The target is UPF0260 protein GZ78_04425 from Pseudomonadota.

Target sequence: MSTPDQEPFWRTKSLEAMTRNEWEALCDGCGRCCLNKLIDDNTDEIHTVAVSCKLLDLQSGRCQNYKHRRKFVPDCIIFTPKTLHEHLPWLPDSCAYRLLHEGYDLPEWHPLVSGDPDSVHKAGFSVQDKQIVSEEEVPEPSDWFDYIIRVG

Starting binder sequence: QLKVFSPIKLYRKLLRSFDKAAKIADEVRVLRDEPGLTIHYVRIGNLEIQYISKNGRKVRVIRRRQ

Here is the predicted structure of the unmutated complex.
Amino acid sequence: MSTPDQEPFWRTKSLEAMTRNEWEALCDGCGRCCLNKLIDDNTDEIHTVAVSCKLLDLQSGRCQNYKHRRKFVPDCIIFTPKTLHEHLPWLPDSCAYRLLHEGYDLPEWHPLVSGDPDSVHKAGFSVQDKQIVSEEEVPEPSDWFDYIIRVG
Amino acid sequence: QLKVFSPIKLYRKLLRSFDKAAKIADEVRVLRDEPGLTIHYVRIGNLEIQYISKNGRKVRVIRRRQ
């Protein structure tokens, strides 16, 4: 249903006021928050590694078992509008949840803006078609140093 | 909702150092200790931290225990 003379929900609602469907629709499917992290002991910088959570579907950028993810990955990050601020450092700077929390609008390639569910992939902001391996193939964090993605 | 990030934010400097974290840990282990690779482990409540030194580069990995 089109509402051309009405602002979209992400510009008019606080995160806490969003419905569950609206909240879940903010996820662009980039998959980058499901990449593992190493914390630099000298700088406290968070290094994202190209070693994904075992549940991440690298083609879609989405969790293969979203509803029951904590059963298989107890360390999975789950946040609500109330707890989002605690998780911001683990989210990519393009993440809709982070952008909206920090007062920015969604980028032009976000699926809600473009109307194209694949626009995050086409724009190059997702895990799709990157040299990323599952943590099932590289389970030990001591082997992750060669997988650190450069901040660019 | 887990409070994993709250302990990281509040105790960032304390958790940076294995030596300091070990003093308050419920469990401390040396998982690996060989030339060019050291892995130390601590558990503080439901947080598990590995301190990894590999060829002079030092990182830590923080996980939540089920």

All structures here are computed, and every effect on binding is a judgment drawn from a modelled interface rather than a measurement.

## Step 1: Positions 5, 8 and 37

The replacements F5Y, I8V and L37H together rank worse than the starting design, which remains the parent. In a binder loop, Phe5 rests against the target's His87, whereas Tyr5 finds no steady partner. Val8 only grazes the target's Glu86, and His37 brushes the target's Ser142 as leucine does. The lost aromatic contact is a plausible cost, although it is not tested alone.

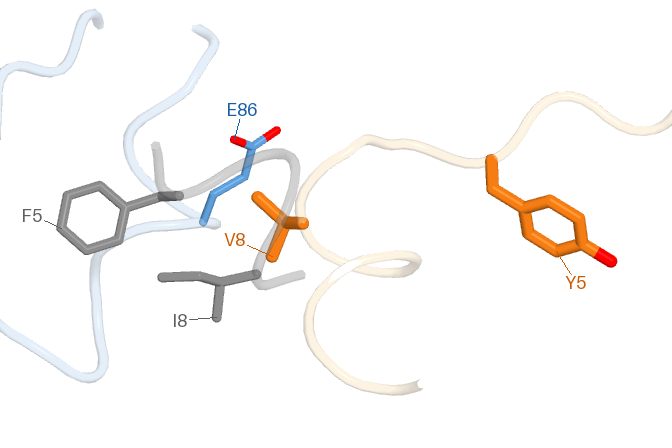
I8V and F5Y near target Glu86, with the old binder laid onto the new pose, old side chains gray, new ones orange and target residues blue. In every panel, a dashed line is a polar contact in that particular model; the text counts only contacts that most of the models share.

## Step 2: Positions 25, 58 and 64

With A25G, K58G and R64L, predicted binding is essentially unchanged, and the parent stays. On the binder's fourth strand, Gly58 keeps the backbone hydrogen bond to the target's Asp41, a bond that needs no side chain. Leu64 trades a backbone hydrogen bond to the target's Asp75 for packing against it, while binder Val59 gains a bond to Asp41. Position 25 makes no steady contact. Small gains and losses may cancel.

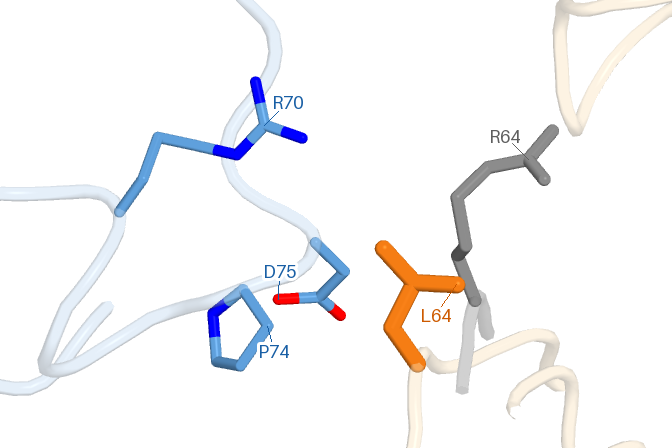
R64L beside target Arg70, Pro74 and Asp75.

## Step 3: Positions 1, 59 and 61

Q1M, V59T and V61I are predicted to weaken binding and are dropped. Thr59, on the fourth strand, touches the same target residues as valine: Leu38, Ile39 and Phe145. The two side chains are similar in shape, but threonine brings a hydroxyl into this nonpolar patch, which probably costs solvation energy. Ile61 keeps the target's Pro141 and also reaches Trp144, without rescuing the combination. Position 1 has no steady partner.

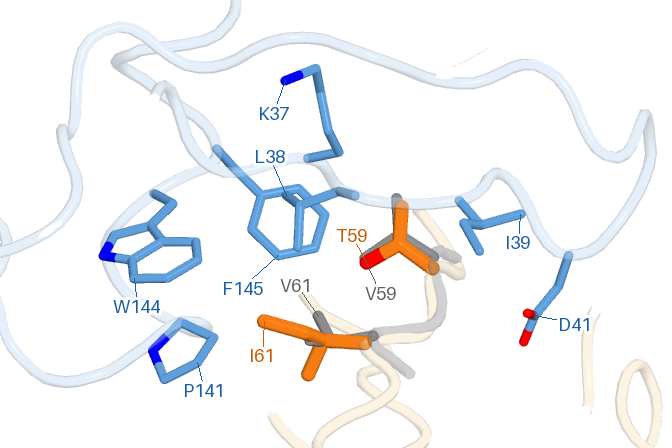
V59T and V61I among target Leu38, Ile39, Pro141, Trp144 and Phe145.

## Step 4: Positions 50, 54 and 60

The variant carrying Q50E, K54Y and R60L scores far below the parent. It has no reliable docked arrangement, so only the old contacts can guide us. Binder Lys54 forms a salt bridge with the target's Asp143, and binder Arg60 pairs with Asp41 and Asp44, while Gln50 only skims the target's Pro141. Removing two positive charges and adding a negative one likely suits this acidic surface poorly.

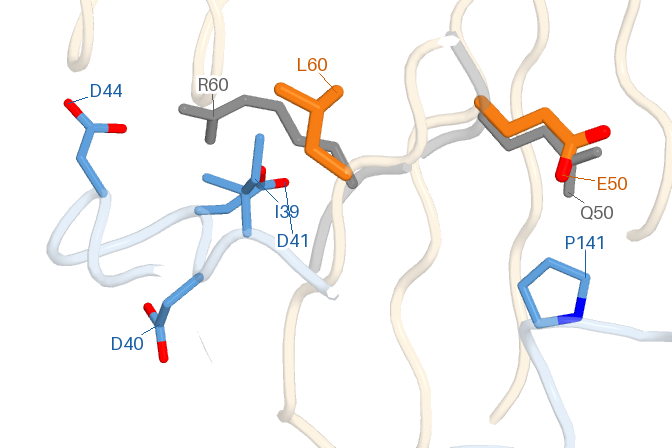
R60L and Q50E laid onto the earlier design's pose, near target Ile39, Asp41, Asp44 and Pro141.

## Step 5: Positions 39, 50 and 58

Combining I39V, Q50E and K58A improves predicted binding, and this design becomes the parent. Ala58 retains both the backbone bond and the packing with the target's Asp41, so lysine is needed for neither. Val39 and Glu50, on the second and third strands, keep their faint contacts with the target's Ser142 and Pro141. Binder Gln66 gains a backbone bond to the target's Pro74, but no single replacement can be credited. Glu50 is evidently tolerated here, which points to the other two replacements in step 4.

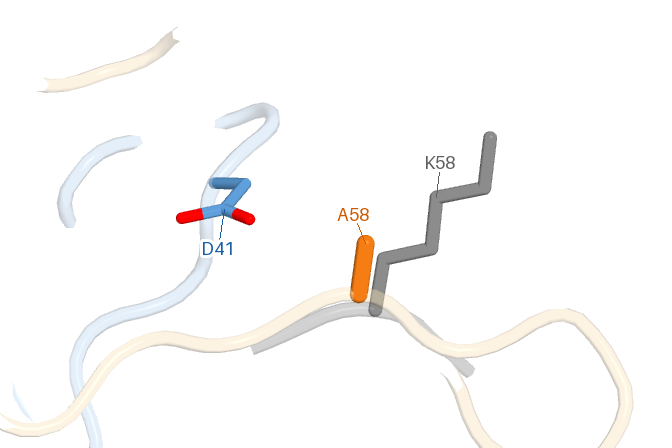
K58A beside target Asp41.

## Step 6: Positions 6, 52 and 57

S6A, I52V and R57A rank worse than the new parent. On the third strand, Ile52 spans the target's Pro141, Ser142 and Phe145. Valine, one carbon shorter, loses Pro141, suggesting that this helical surface favors the longer reach. Ala57 still meets Phe145, and position 6 has no steady contact. The bond from binder Gln66 also disappears.

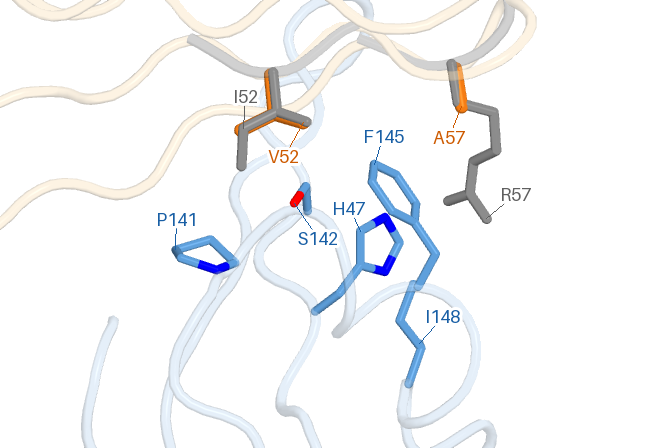
I52V and R57A near target Pro141, Ser142 and Phe145.

## Step 7: Positions 8, 14 and 30

The set I8E, L14K and V30I scores above the parent and is carried forward. In the binder's first helix, position 8 exchanges a glancing contact with the target's Glu86 for one with Trp90. Positions 14 and 30 have no steady target partner before or after, and Gln66 loses its bond. The contacts do not explain the gain, though charged side chains may suit exposed sites better than hydrophobic ones.

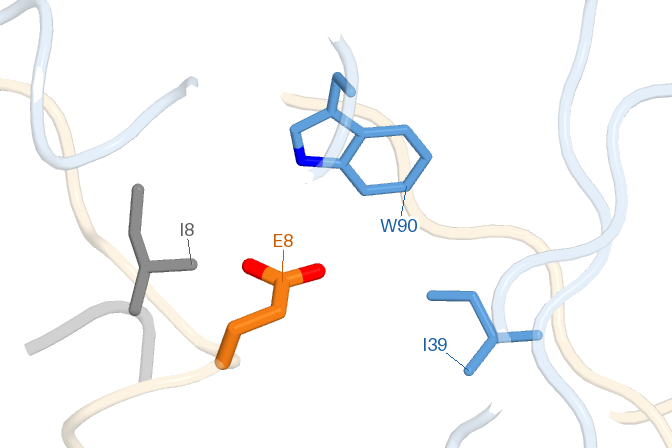
I8E near target Ile39 and Trp90, with the old binder laid onto the new pose.

## Step 8: Positions 1, 32 and 60

Q1K, R32E and R60K are predicted to destabilize the complex, so the parent is kept. Binder Lys60 preserves the backbone pairing with the target's Ile39 and the salt bridge to Asp41, but loses Asp44 and a hydrogen bond to the backbone of Asp40. Arginine's broad guanidinium group can serve several acceptors at once, which may matter more than charge alone. Glu32 gives up a slight touch on the target's Ser142, and position 1 stays free.

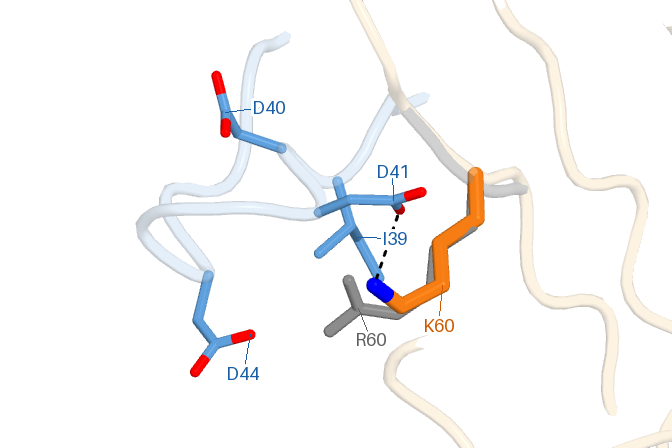
R60K with target Ile39, Asp40, Asp41 and Asp44.

## Step 9: Positions 12, 57 and 58

Predicted binding is reduced by R12E, R57E and A58Y, and none is retained. Arg12, in the first helix, lies against the target's Asp44, and glutamate loses that contact. Glu57 still packs against the target's Phe145, while Tyr58 keeps alanine's contacts with Asp41 and adds no partner. Two charge reversals facing an acidic surface are a likely cause.

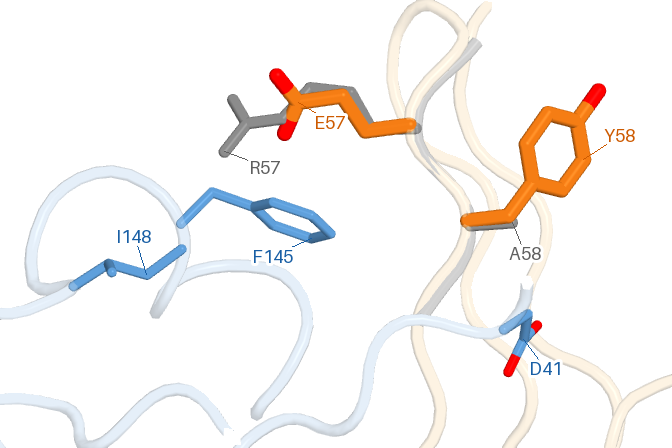
A58Y and R57E near target Asp41, Phe145 and Ile148.

## Step 10: Positions 37, 51 and 57

With L37A, Y51G and R57N, the design ranks far worse and cannot be placed on the target with confidence. In the parent, Leu37 and Tyr51 merely brush the target's Ser142 and Asp41, while Arg57 lies against Phe145. Such modest contacts hardly account for the loss. Glycine is a poor strand former, and stripping two large side chains from neighboring strands may undermine the binder's own sheet.

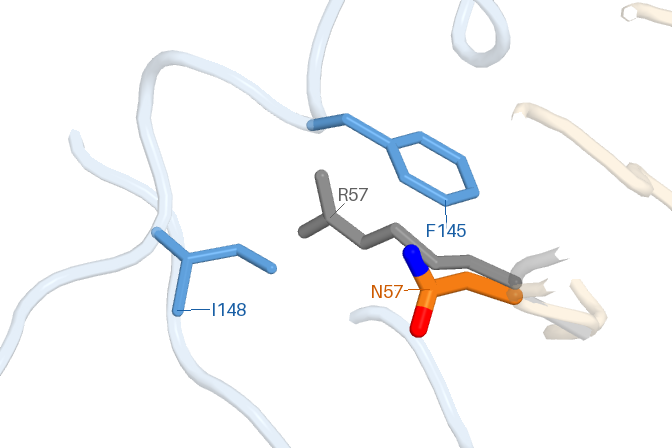
R57N near target Phe145 and Ile148.

## Step 11: Positions 2, 60 and 64

L2A, R60Q and R64M are predicted to weaken binding greatly. Binder Gln60 holds the backbone pairing with the target's Ile39 and hydrogen-bonds to Asp41, but a neutral amide cannot form arginine's two salt bridges. Packing on Ile39 and the bond to Asp40 go too. Position 64 has only marginal contacts either way, and position 2 no steady ones, so Arg60 is again the main suspect. The parent stands.

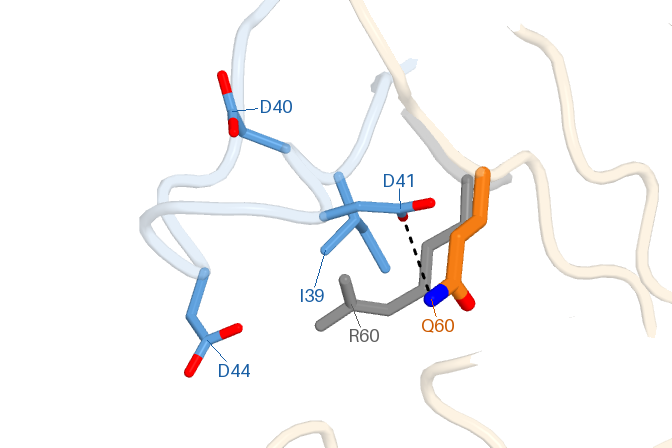
R60Q with target Ile39, Asp40, Asp41 and Asp44.

## Step 12: Positions 8, 12 and 63

The combination E8D, R12A and R63D scores below the parent. Late in the fourth strand, Arg63 forms a salt bridge with the target's Asp75, and aspartate puts a like charge there instead, presumably turning attraction into repulsion. Asp8 and Ala12 lose touch with the target's Trp90 and Asp44. The binder shifts and picks up contacts with the target's Glu86, His47 and Asp41, which evidently do not compensate.

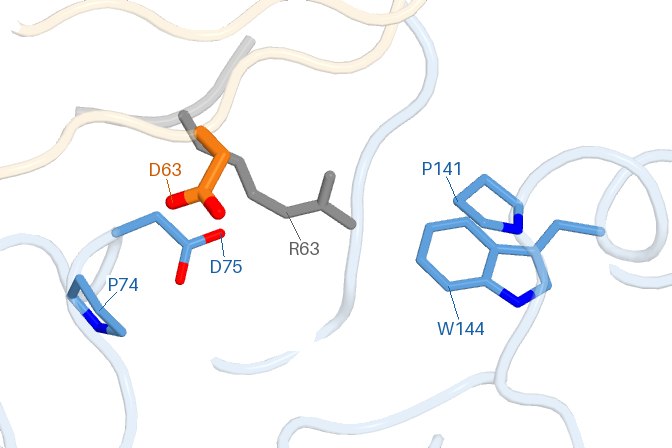
R63D near target Pro74, Asp75, Pro141 and Trp144.

## Step 13: Positions 32, 39 and 50

R32K, V39I and E50Q rank worse, and the parent is retained. The last two undo replacements from step 5, yet their light contacts with the target's Ser142 and Pro141 persist. Binder Lys32 loses only a faint touch on Ser142. The result is consistent with some benefit from Val39 or Glu50, but the contacts offer little explanation.

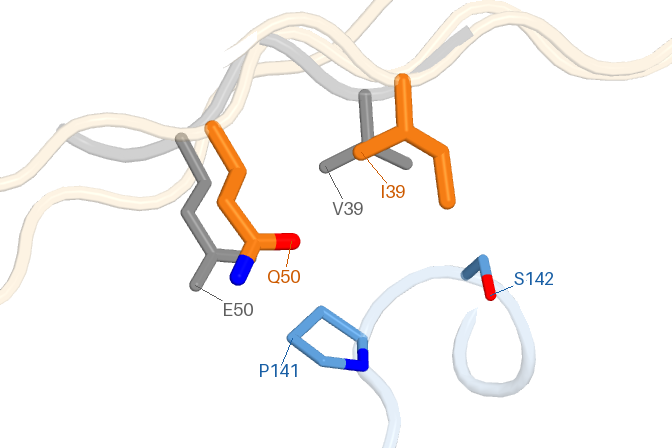
E50Q and V39I near target Pro141 and Ser142.

## Step 14: Positions 16, 37 and 54

After R16F, L37N and K54A, predicted binding is sharply reduced. Arg16, in a binder loop, pairs with the target's Asp44, whereas uncharged phenylalanine only grazes Asp41. On the third strand, Ala54 forfeits lysine's salt bridge to the target's Asp143, its bond to the Ser142 backbone and most of its contact with Phe145. Asn37 loses a slight contact, and the binder shifts. Losing charged anchors at two separate sites probably explains why this variant falls away.

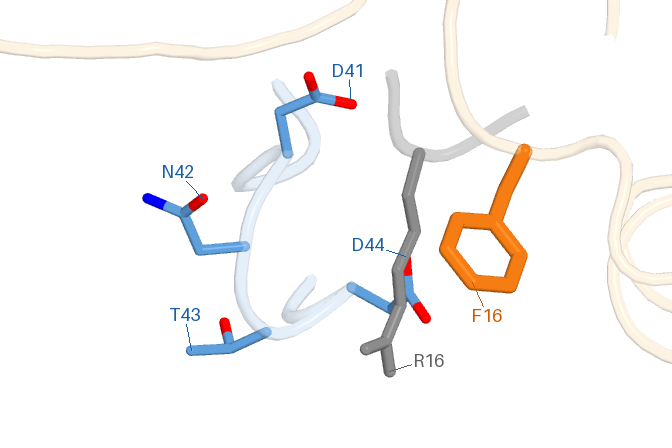
R16F beside target Asp41, Asn42, Thr43 and Asp44.

## Step 15: Positions 9, 13 and 40

K9E, K13L and H40I are predicted to stabilize the complex, giving a new parent. None of the new side chains, two in the first helix and one on the second strand, steadily touches the target. However, binder Lys14 gains a backbone hydrogen bond to the target's Asn42, and binder Arg16 and Ser17 gain backbone bonds to Asp41, although Ala58 stops packing there. The replacements may act indirectly, settling this segment against the target's loop.

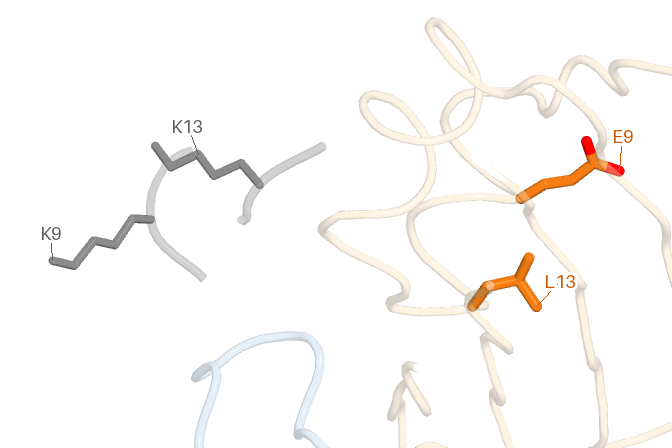
K9E and K13L, with the old binder laid onto the new pose and no target residue close enough to draw.

## Step 16: Positions 16, 51 and 59

The design with R16F, Y51L and V59I scores far below the parent. Phe16 still leans on the target's Asp41 but loses arginine's hydrogen bonds and the Asp44 salt bridge, and the bonds from binder Lys14 and Ser17 vanish too. Leu51 no longer reaches Asp41, while Ile59 keeps valine's partners. New contacts from binder Glu8 and Tyr11 do not make up the difference. Both variants containing R16F fare very poorly, which implicates it without isolating it.

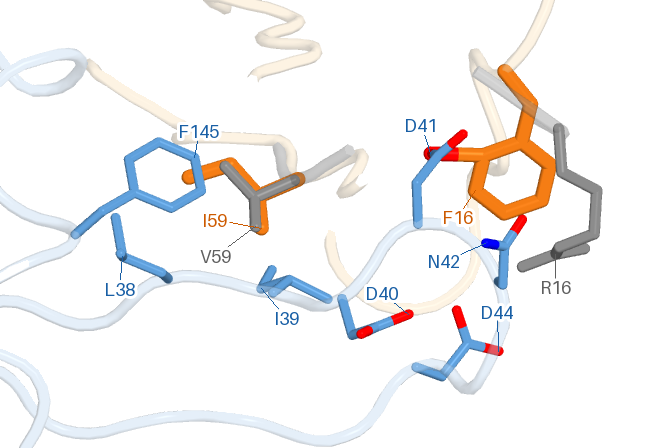
V59I and R16F near target Leu38, Ile39, Asp41, Asp44 and Phe145.

## Step 17: Positions 50, 62 and 63

E50Q, I62F and R63T rank worse than the parent and are not kept. Binder Gln50 removes a like charge near the target's Glu140, which in principle should help. On the fourth strand, however, Phe62 leaves the target's Ile39 for Asp75, a less suitable partner for a nonpolar ring, and Thr63 loses the Asp75 salt bridge. Bonds from binder Lys14, Arg16 and Ser17 are lost too, and these losses plausibly outweigh any relief.

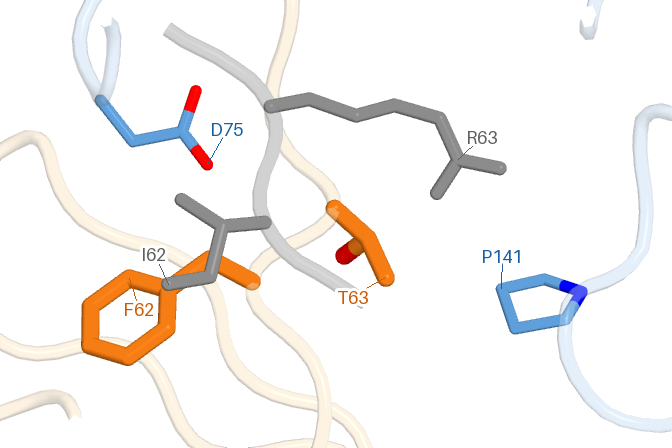
R63T and I62F near target Asp75 and Pro141, with the old binder laid onto the new pose.

## What the target favors

The best design comes from step 15 and ranks far better than the start, with a confidently modelled interface. It carries I8E, K9E, K13L, L14K, V30I, I39V, H40I, Q50E and K58A.

Final binder sequence: QLKVFSPEELYRLKLRSFDKAAKIADEVRILRDEPGLTVIYVRIGNLEIEYISKNGRAVRVIRRRQ

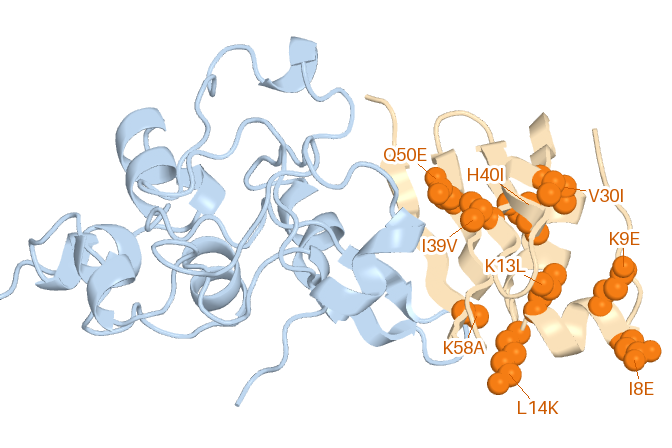
The final complex, with the target pale blue, the binder pale orange and side chains that differ from the start as orange spheres.

The predictions favor a binder strand that pairs through the backbone of positions 58 and 60 with the target's Asp41 and Ile39, where a small alanine suffices at 58. They also favor positive side chains facing the acidic residues: binder Arg60 for Asp41 and Asp44, Arg16 for Asp44, and Arg63 for Asp75. Binder Lys54 bonds to the target's Ser142 backbone and lies against Phe145, while residues 14, 16 and 17 hold the target's loop at Asp41 and Asn42.

Branched nonpolar side chains supply the packing, with binder Ile52, Val59, Val61 and Ile62 covering the target's Leu38, Ile39, Pro141 and Phe145. Binder Tyr51 may support both the sheet and the contact with Asp41.

Because replacements come in groups, each preference is an inference. The predictions argue against neutralizing or reversing the anchoring charges, substituting lysine for Arg60, shortening Ile52, making position 59 polar or putting glycine at 51. The predicted gains come from changing peripheral side chains while leaving these anchors intact.